# Side chain substitutions in an antibody Fv against a CENP-V/GFA domain-containing protein

In the starting design, the VH CDR-H2 loop sets L54 and F55 against a largely hydrophobic patch of the target (M42, Y84, F91, F93, W139), while VH D53, R56 and D57 form salt bridges nearby. CDR-H1 lies along target Y132 to R135, CDR-H3 reaches target C26 to W28, and VL shares the target's P61 to K66 loop with VH.

Target sequence: MNGRCTCGAIRFHLTDTPLIIHCCHCTWCQRETGSAFALNAMIETRCVALDAGRPHDVTLPSASGKGQIVARCPTCEVALWSHYAGGGRAFAFVRIGTLDRAAELTPDVFIYTDTAPPWITFPEGARVFPEYYRRSTTWRPEALARREAELARQARQHEQQQQQQQEAPERWTTL

Starting design: VH: QVQLVQSGAEVKKPGASVKVSCETSGYTSLDGPISWVRQAPGHGLEWMGWIEDLFRDSNYAQKLQGRVTMTTDTSTSTAYMELRSLRSDDTAVYYCARQHPDKVGLDYWGQGTLVTVSS VL: DIQMTQSPSSVSASVGDRVTITCRASQGILDFLAWFQHKPGKAPKLLIYAATSLQSGVPSRFSGSGSGTDFTLTISSLQPEDFATYYCQQSYSPPFTFGQGTRLEIK

Modelled complex:
Amino acid sequence: MNGRCTCGAIRFHLTDTPLIIHCCHCTWCQRETGSAFALNAMIETRCVALDAGRPHDVTLPSASGKGQIVARCPTCEVALWSHYAGGGRAFAFVRIGTLDRAAELTPDVFIYTDTAPPWITFPEGARVFPEYYRRSTTWRPEALARREAELARQARQHEQQQQQQQEAPERWTTL
Amino acid sequence: QVQLVQSGAEVKKPGASVKVSCETSGYTSLDGPISWVRQAPGHGLEWMGWIEDLFRDSNYAQKLQGRVTMTTDTSTSTAYMELRSLRSDDTAVYYCARQHPDKVGLDYWGQGTLVTVSS
Amino acid sequence: DIQMTQSPSSVSASVGDRVTITCRASQGILDFLAWFQHKPGKAPKLLIYAATSLQSGVPSRFSGSGSGTDFTLTISSLQPEDFATYYCQQSYSPPFTFGQGTRLEIK
Repeated sequence: MNGRCTCGAIRFHLTDTPLIIHCCHCTWCQRETGSAFALNAMIETRCVALDAGRPHDVTLPSASGKGQIVARCPTCEVALWSHYAGGGRAFAFVRIGTLDRAAELTPDVFIYTDTAPPWITFPEGARVFPEYYRRSTTWRPEALARREAELARQARQHEQQQQQQQEAPERWTTL
Repeated sequence: QVQLVQSGAEVKKPGASVKVSCETSGYTSLDGPISWVRQAPGHGLEWMGWIEDLFRDSNYAQKLQGRVTMTTDTSTSTAYMELRSLRSDDTAVYYCARQHPDKVGLDYWGQGTLVTVSS
Repeated sequence: DIQMTQSPSSVSASVGDRVTITCRASQGILDFLAWFQHKPGKAPKLLIYAATSLQSGVPSRFSGSGSGTDFTLTISSLQPEDFATYYCQQSYSPPFTFGQGTRLEIK
């Protein structure tokens, strides 16, 4: 699934299916997007492959106090994806509107609907949550396994970085 | 109804460890952050740290770094706080509380767990 | 670390009085400020979130104001159940520090 910013300076593609697709109606998401919601595909960051350009990071405060890092095109400033600041960049929340075939992706869940604008209605059969959901009963089994695998990979990478800092304090840059 | 239910009171000797549990119920998920806060007798509230399950990420108050571990178990919807190398000044009531992602506050609190450290 | 300084450290007041408690942050925290009420033997209770917003189920006699570094909690007409200790907390940047508390006692 290919994606880009408005001006085309940043091009990327997803190398796997999303873990989960959120339609989030919290007030932070409304302000960030200037819309009634944010529509994000959660995926492992390693599955977001750059094809052209390099986004720049903007750190924003958030209501949880963790903050968010929003990857934007340095030219047109379109938001492409975000990370929770404390999440170690393991997972990305890709703005579905930046994907060329965005219309083929439908929300798995509608969340924080207690702050949704009152004119919002949901598709018949939609899974709607006033706040959040229980992951173990909502995610597909294969997505749960992928999350576990990525968390384990990040733990091993952190261990290797600590060993390299004790022996040779060089660091590499990741996406 | 969202509820946070903590494990019972504990009495410990200096140098021991304690692990307090915080079970969530209702539609609340451990995917949102859980803070741990304590209050020693005669003192104010002290933020200890934060755990969130989605990324298994945590942040601890600097004074507790190296002695505290916060974890989660999604199968039981339970968060845990373990404090090691206990000292008498760790005697306190320990609370878990949900950090609301949109309200800028701790809106649901556990009932508190008294931990007494005495020789 | 962001220090949160409350004033006064204690106040004696009568039922029906107006009470004002202030909280000052050591740096700007926008509106990332909450107020809590704490009674002995009970869990703290959220009163005000986002500096000015009243939590559901909290009486309208409680109000919050301020932004940036200076914040105020006001109780417009004290009731017997309002005698407690009050805390502010910032959630702008970890560690999410509390103020030292303000004891509100019956005169």

Numbering is sequential along each chain, not by an antibody scheme. Residues marked VH or VL are the binder's. All structures and binding changes here are computed, not measured in the lab. Each trial is compared with the parent sequence, meaning the best design so far.

## Trial 1: VL P94->V

Relative to the parent sequence, VL P94->V is predicted to bind better. The CDR-L3 proline only brushes target G65, and valine just grazes S64 and G65. New contacts appear elsewhere, including VL F96 with target S64 and VL Y92 with target P61, so removing proline may let CDR-L3 settle against this loop. The valine is kept.

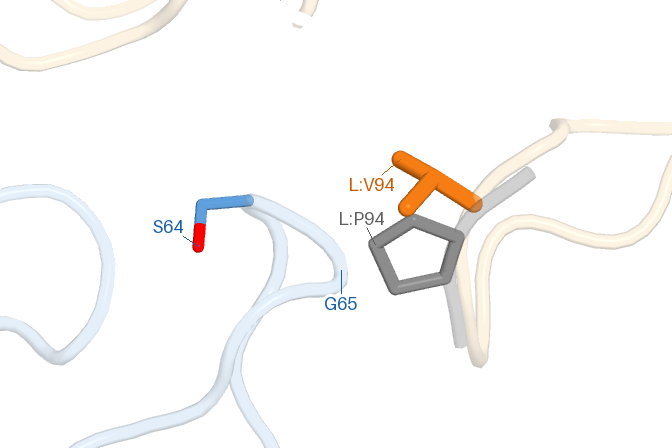
VL P94->V beside target S64 and G65, with the old side chain gray, the new one orange and target residues blue. Each close-up shows one of several predicted models, with close polar atoms joined by dashes; the text counts only contacts that most of the models share.

## Trial 2: VH S29->I and VL F32->L

With VH S29->I and VL F32->L in place, the binder is predicted to underperform the parent sequence badly. Isoleucine turns a glancing CDR-H1 contact into packing against target R134, but leucine hardly reaches target P61 and S62, where the CDR-L1 phenylalanine rests. Losing that aromatic face is a plausible cause, though neither substitution is tested alone. Both are dropped.

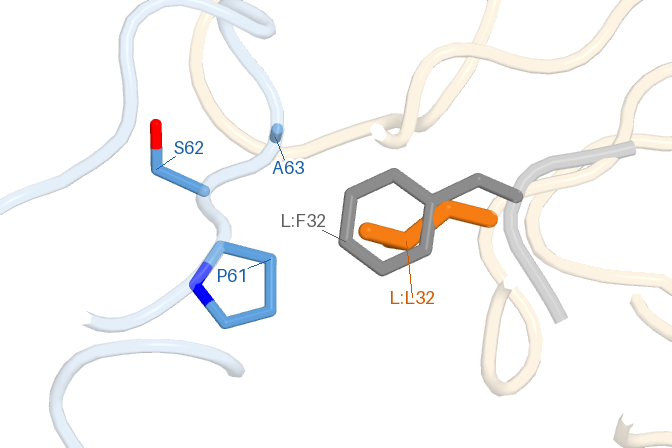
VL F32->L near target P61, S62 and A63.

## Trial 3: VH T28->S

Where VH T28->S is made, predicted affinity is roughly preserved. The CDR-H1 threonine skims target Y132 and serine has no consistent contact, suggesting the methyl group contributes little. VH Y27 and H100 pick up target E131 without apparent benefit. Threonine stays.

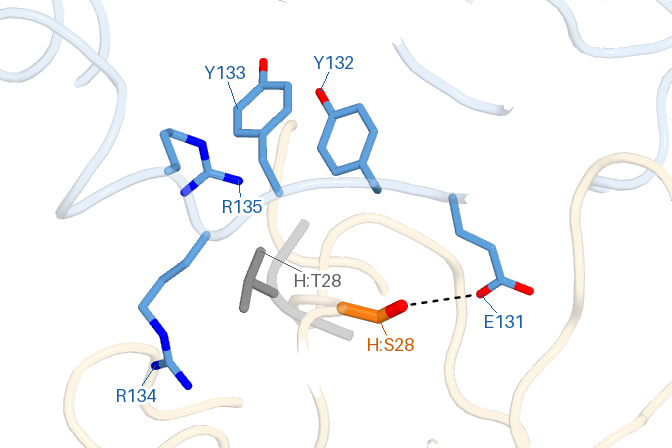
VH T28->S near target E131 to R135.

## Trial 4: VH P101->H

The VH P101->H variant, modelled with the target, is seemingly a stronger binder. Proline sits against target Y112, and the larger histidine ring spans both Y112 and C26, probably filling the space beside CDR-H3 better. VL F32 also gains target W28 while giving up S62. Histidine joins the parent sequence.

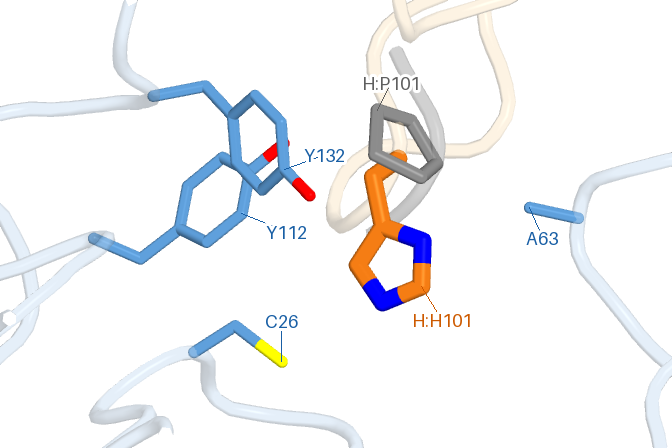
VH P101->H with target C26, A63, Y112 and Y132.

## Trial 5: VH D57->S

After VH D57->S, the binder is expected to hold the target about as tightly as the parent sequence does. The salt bridge to target K66 goes, but serine stays against target G86 and hydrogen-bonds to its backbone. Either that bond compensates or the bridge is worth little. Aspartate is retained.

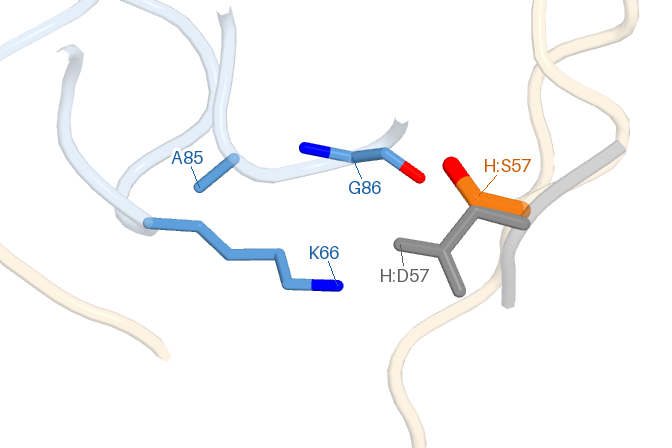
VH D57->S beside target K66, A85 and G86.

## Trial 6: VH R56->E

Compared with the parent sequence, VH R56->E is predicted to bind far worse. Arginine pairs with target E148 and leans on L151, despite the like charge of R147 nearby. Glutamate keeps the L151 contact and pairs with R147, but now faces E148. VH D53 loses its own bridge to R147, perhaps through competition, and VH W50 loses its hydrogen bond to the target S64 backbone. Arginine stays.

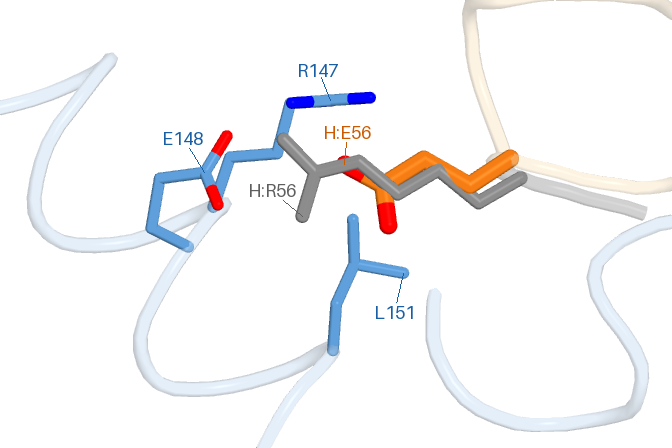
VH R56->E against target R147, E148 and L151.

## Trial 7: VH D31->Y

With VH D31->Y in place, the modelled binder appears to match the parent sequence. Aspartate contacts target Y132, while tyrosine also reaches Y112 and E131, hydrogen-bonding to the latter. The contacts don't explain why this brings no gain. It is not adopted.

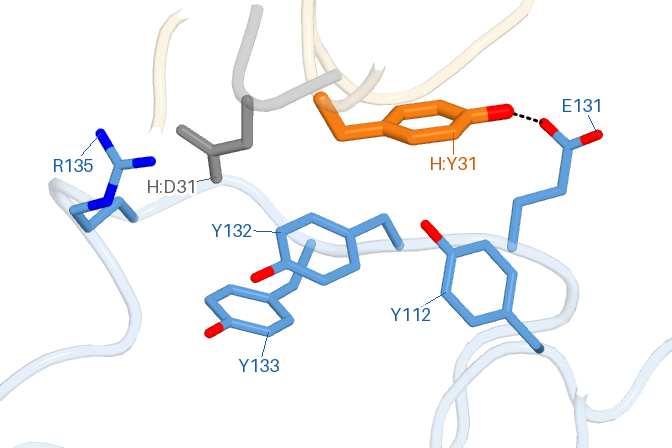
VH D31->Y among target Y112, E131, Y132 and R135.

## Trial 8: VH D57->Y

Where VH D57->Y is made, computed affinity falls sharply. Tyrosine still meets target G86 but cannot form the K66 salt bridge. Serine loses that bridge harmlessly, so bulk is the likelier problem. Consistent with a displaced interface, VH W50 comes away from target S64 and VL V94 loses its backbone hydrogen bond to target G65. Tyrosine is discarded.

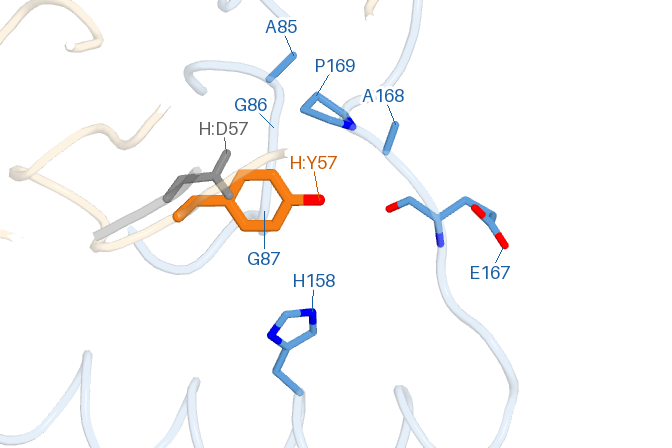
VH D57->Y near target A85, G86 and G87.

## Trial 9: VH L54->P

The modelled VH L54->P variant is seemingly a much weaker binder. Leucine rests against target M42, and its backbone hydrogen-bonds to target R147. With proline, no reliable binding arrangement emerges, so its contacts are unknown. Proline restricts the backbone and may distort CDR-H2. Leucine remains.

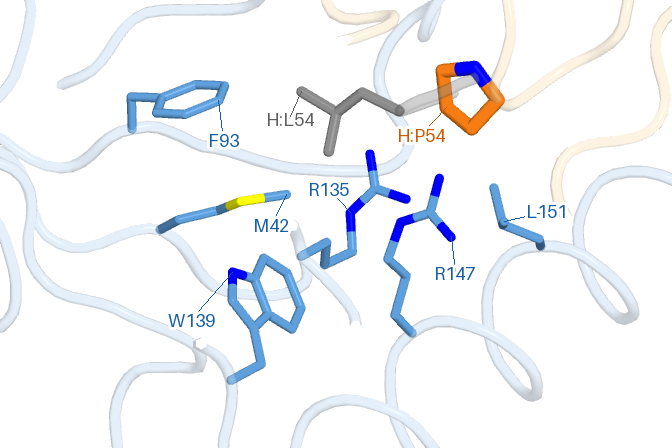
VH L54->P with target M42, F93, W139 and R147.

## Trial 10: VH R56->S

After VH R56->S, the binder is predicted to hold the target much more loosely than the parent sequence does. Serine hydrogen-bonds to target R147 but reaches neither E148 nor L151, and the VH W50 bond to target S64 disappears. Since serine and glutamate both relieve the repulsion from R147 and both fare poorly, the E148 salt bridge they sacrifice probably matters more. Arginine is kept.

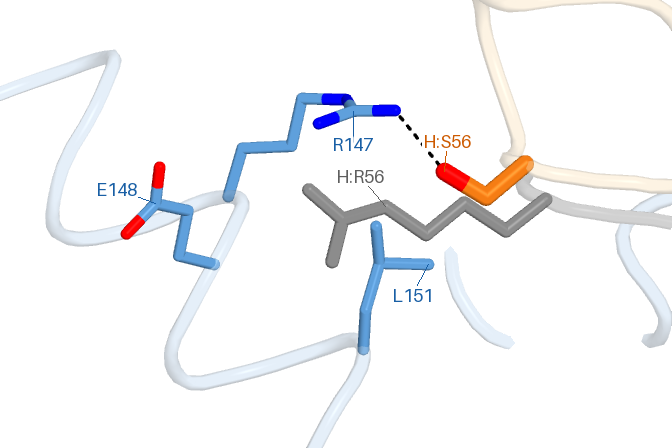
VH R56->S beside target R147, E148 and L151.

## Trial 11: VH S58->D

Relative to the parent sequence, VH S58->D is expected to bind worse. Both residues only graze target K66, so the added charge earns no salt bridge. VH W50 loses its bond to target S64 and VL V94 its packing with target G65, which suggests an indirect cost. Serine stays.

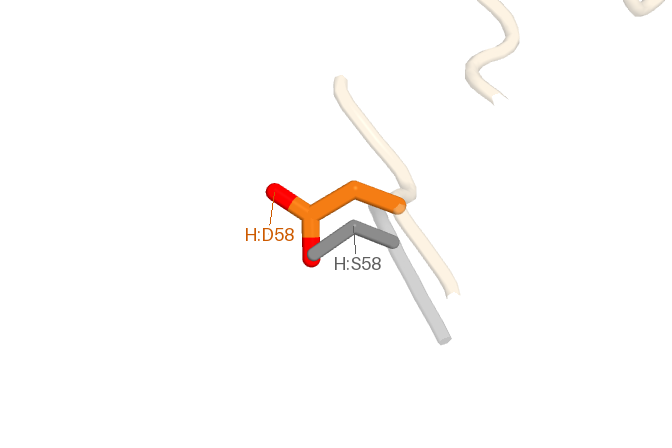
VH S58->D, with no target residue close enough to draw.

## Trial 12: VL F96->Y

With VL F96->Y in place, the binder is predicted to underperform the parent sequence. Phenylalanine lies against target S64 and G65, and tyrosine trades that for a hydrogen bond to the S64 backbone. VH W50 loses its own bond there, and VL V94 lets go of target G65. The extra hydroxyl seems to disrupt a snug fit, and is not carried forward.

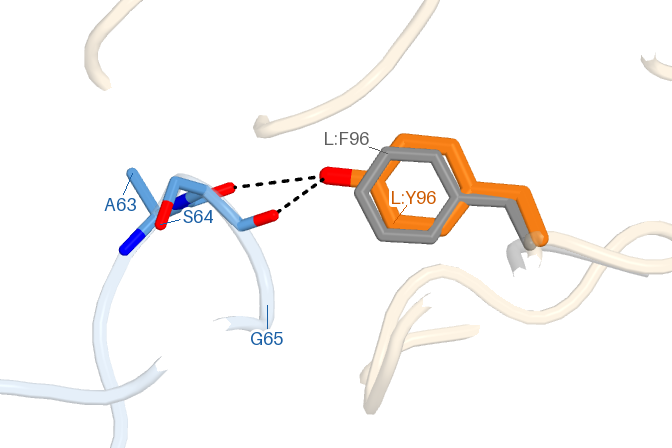
VL F96->Y against target A63, S64 and G65.

## Trial 13: VH G32->L and VH P33->L

Where VH G32->L and VH P33->L are made together, predicted affinity climbs. Neither original CDR-H1 residue has a lasting target contact. Now VH L32 meets target Y132, VH L33 meets target S64, and VL V94 gains target K66. The leucines plausibly fill empty space, though their contributions cannot be separated. Both enter the parent sequence.

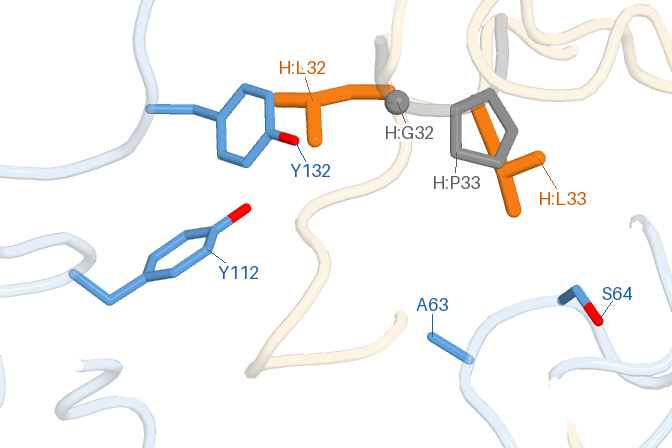
VH G32->L and P33->L with target A63, S64, Y112 and Y132.

## Trial 14: VH F55->L

The modelled VH F55->L variant is seemingly no different as a binder. Leucine keeps the phenylalanine's contacts with target Y84, G87 and F91, but loses G86 and F93. A smaller hydrophobic group appears sufficient, perhaps helped by new contacts from VH S58 and N59 to target K66. Phenylalanine is retained.

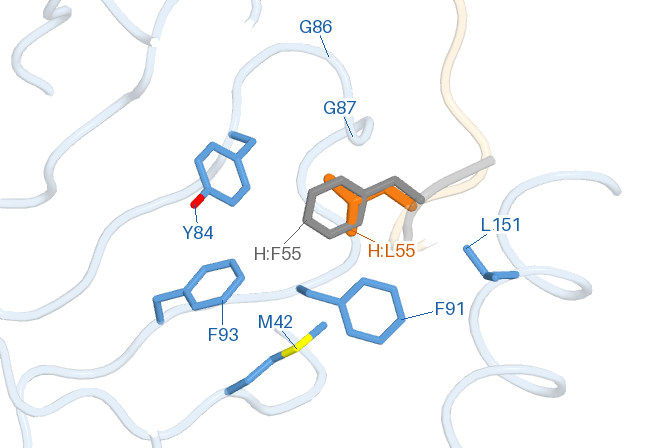
VH F55->L among target Y84, G86, G87, F91 and F93.

## Trial 15: VH D102->N

After VH D102->N, the predicted grip on the target is about as tight as that of the parent sequence. Aspartate contacts target C26 and hydrogen-bonds to T27 and W28. Asparagine gives up W28, keeps C26 and the T27 bonds, and adds a bond to T115. Hydrogen bonding seems to matter more than charge here. Aspartate stays.

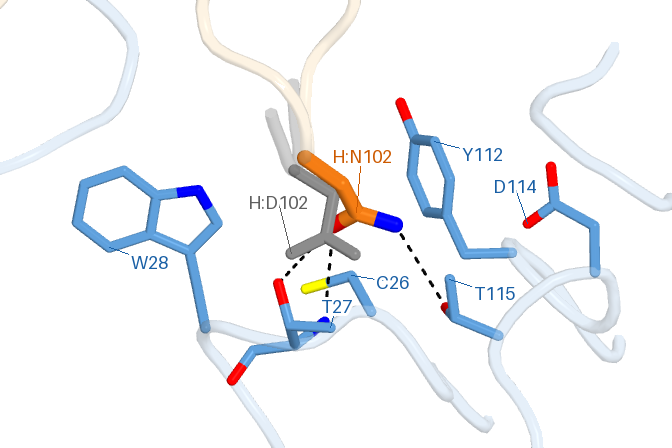
VH D102->N near target C26, T27, W28 and T115.

## Trial 16: VH Q99->N

Compared with the parent sequence, VH Q99->N is predicted to bind about the same. Glutamine hydrogen-bonds to the target A63 backbone, while the shorter asparagine makes no stable contact, so that bond looks dispensable. Glutamine is kept.

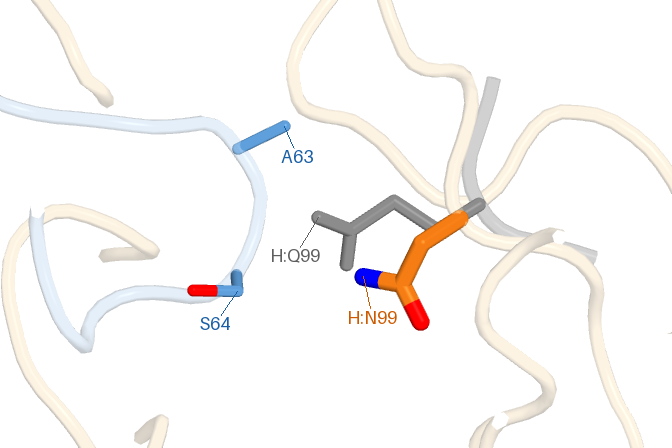
VH Q99->N beside target A63 and S64.

## The final design

The best design carries VL P94->V with VH G32->L, P33->L and P101->H. It is predicted to bind far better than the starting design, with a confidently modelled interface.

Final sequence: VH: QVQLVQSGAEVKKPGASVKVSCETSGYTSLDLLISWVRQAPGHGLEWMGWIEDLFRDSNYAQKLQGRVTMTTDTSTSTAYMELRSLRSDDTAVYYCARQHHDKVGLDYWGQGTLVTVSS VL: DIQMTQSPSSVSASVGDRVTITCRASQGILDFLAWFQHKPGKAPKLLIYAATSLQSGVPSRFSGSGSGTDFTLTISSLQPEDFATYYCQQSYSVPFTFGQGTRLEIK

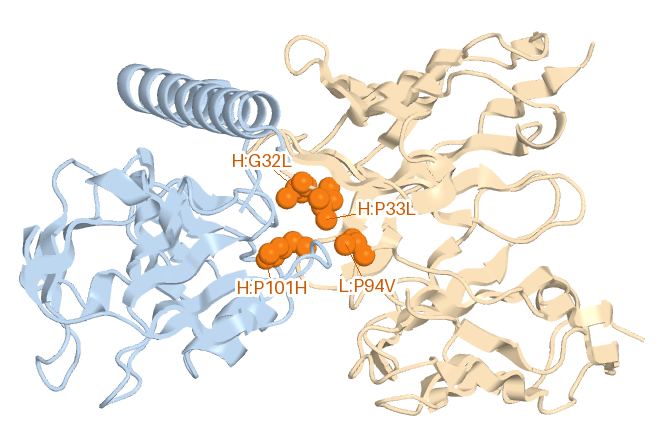
The final complex, with the target pale blue, the binder pale orange and side chains that differ from the start as orange spheres.

## What this target wants from a binder

The predictions favor a close fit around the target's P61 to K66 loop, supplied by VH W50, valine at VL 94, and phenylalanine at VL 96 and possibly VL 32. Several weaker variants lose the VH W50 hydrogen bond to target S64, so it is worth watching even when changing other positions. They also favor the leucine pair at VH 32 and 33, and histidine at VH 101 against target C26 and Y112.

In CDR-H2, the preference is for arginine at VH 56 facing target E148, leucine over proline at VH 54, a hydrophobic side chain at VH 55 and a small polar one at VH 57. VH 102 accepts aspartate or asparagine for bonding to target T27, while VH 28, 31 and 99 tolerate the substitutions tried.

The predictions argue against glutamate or serine at VH 56, a bulky ring at VH 57, aspartate at VH 58, tyrosine at VL 96, and combining VH S29->I with VL F32->L.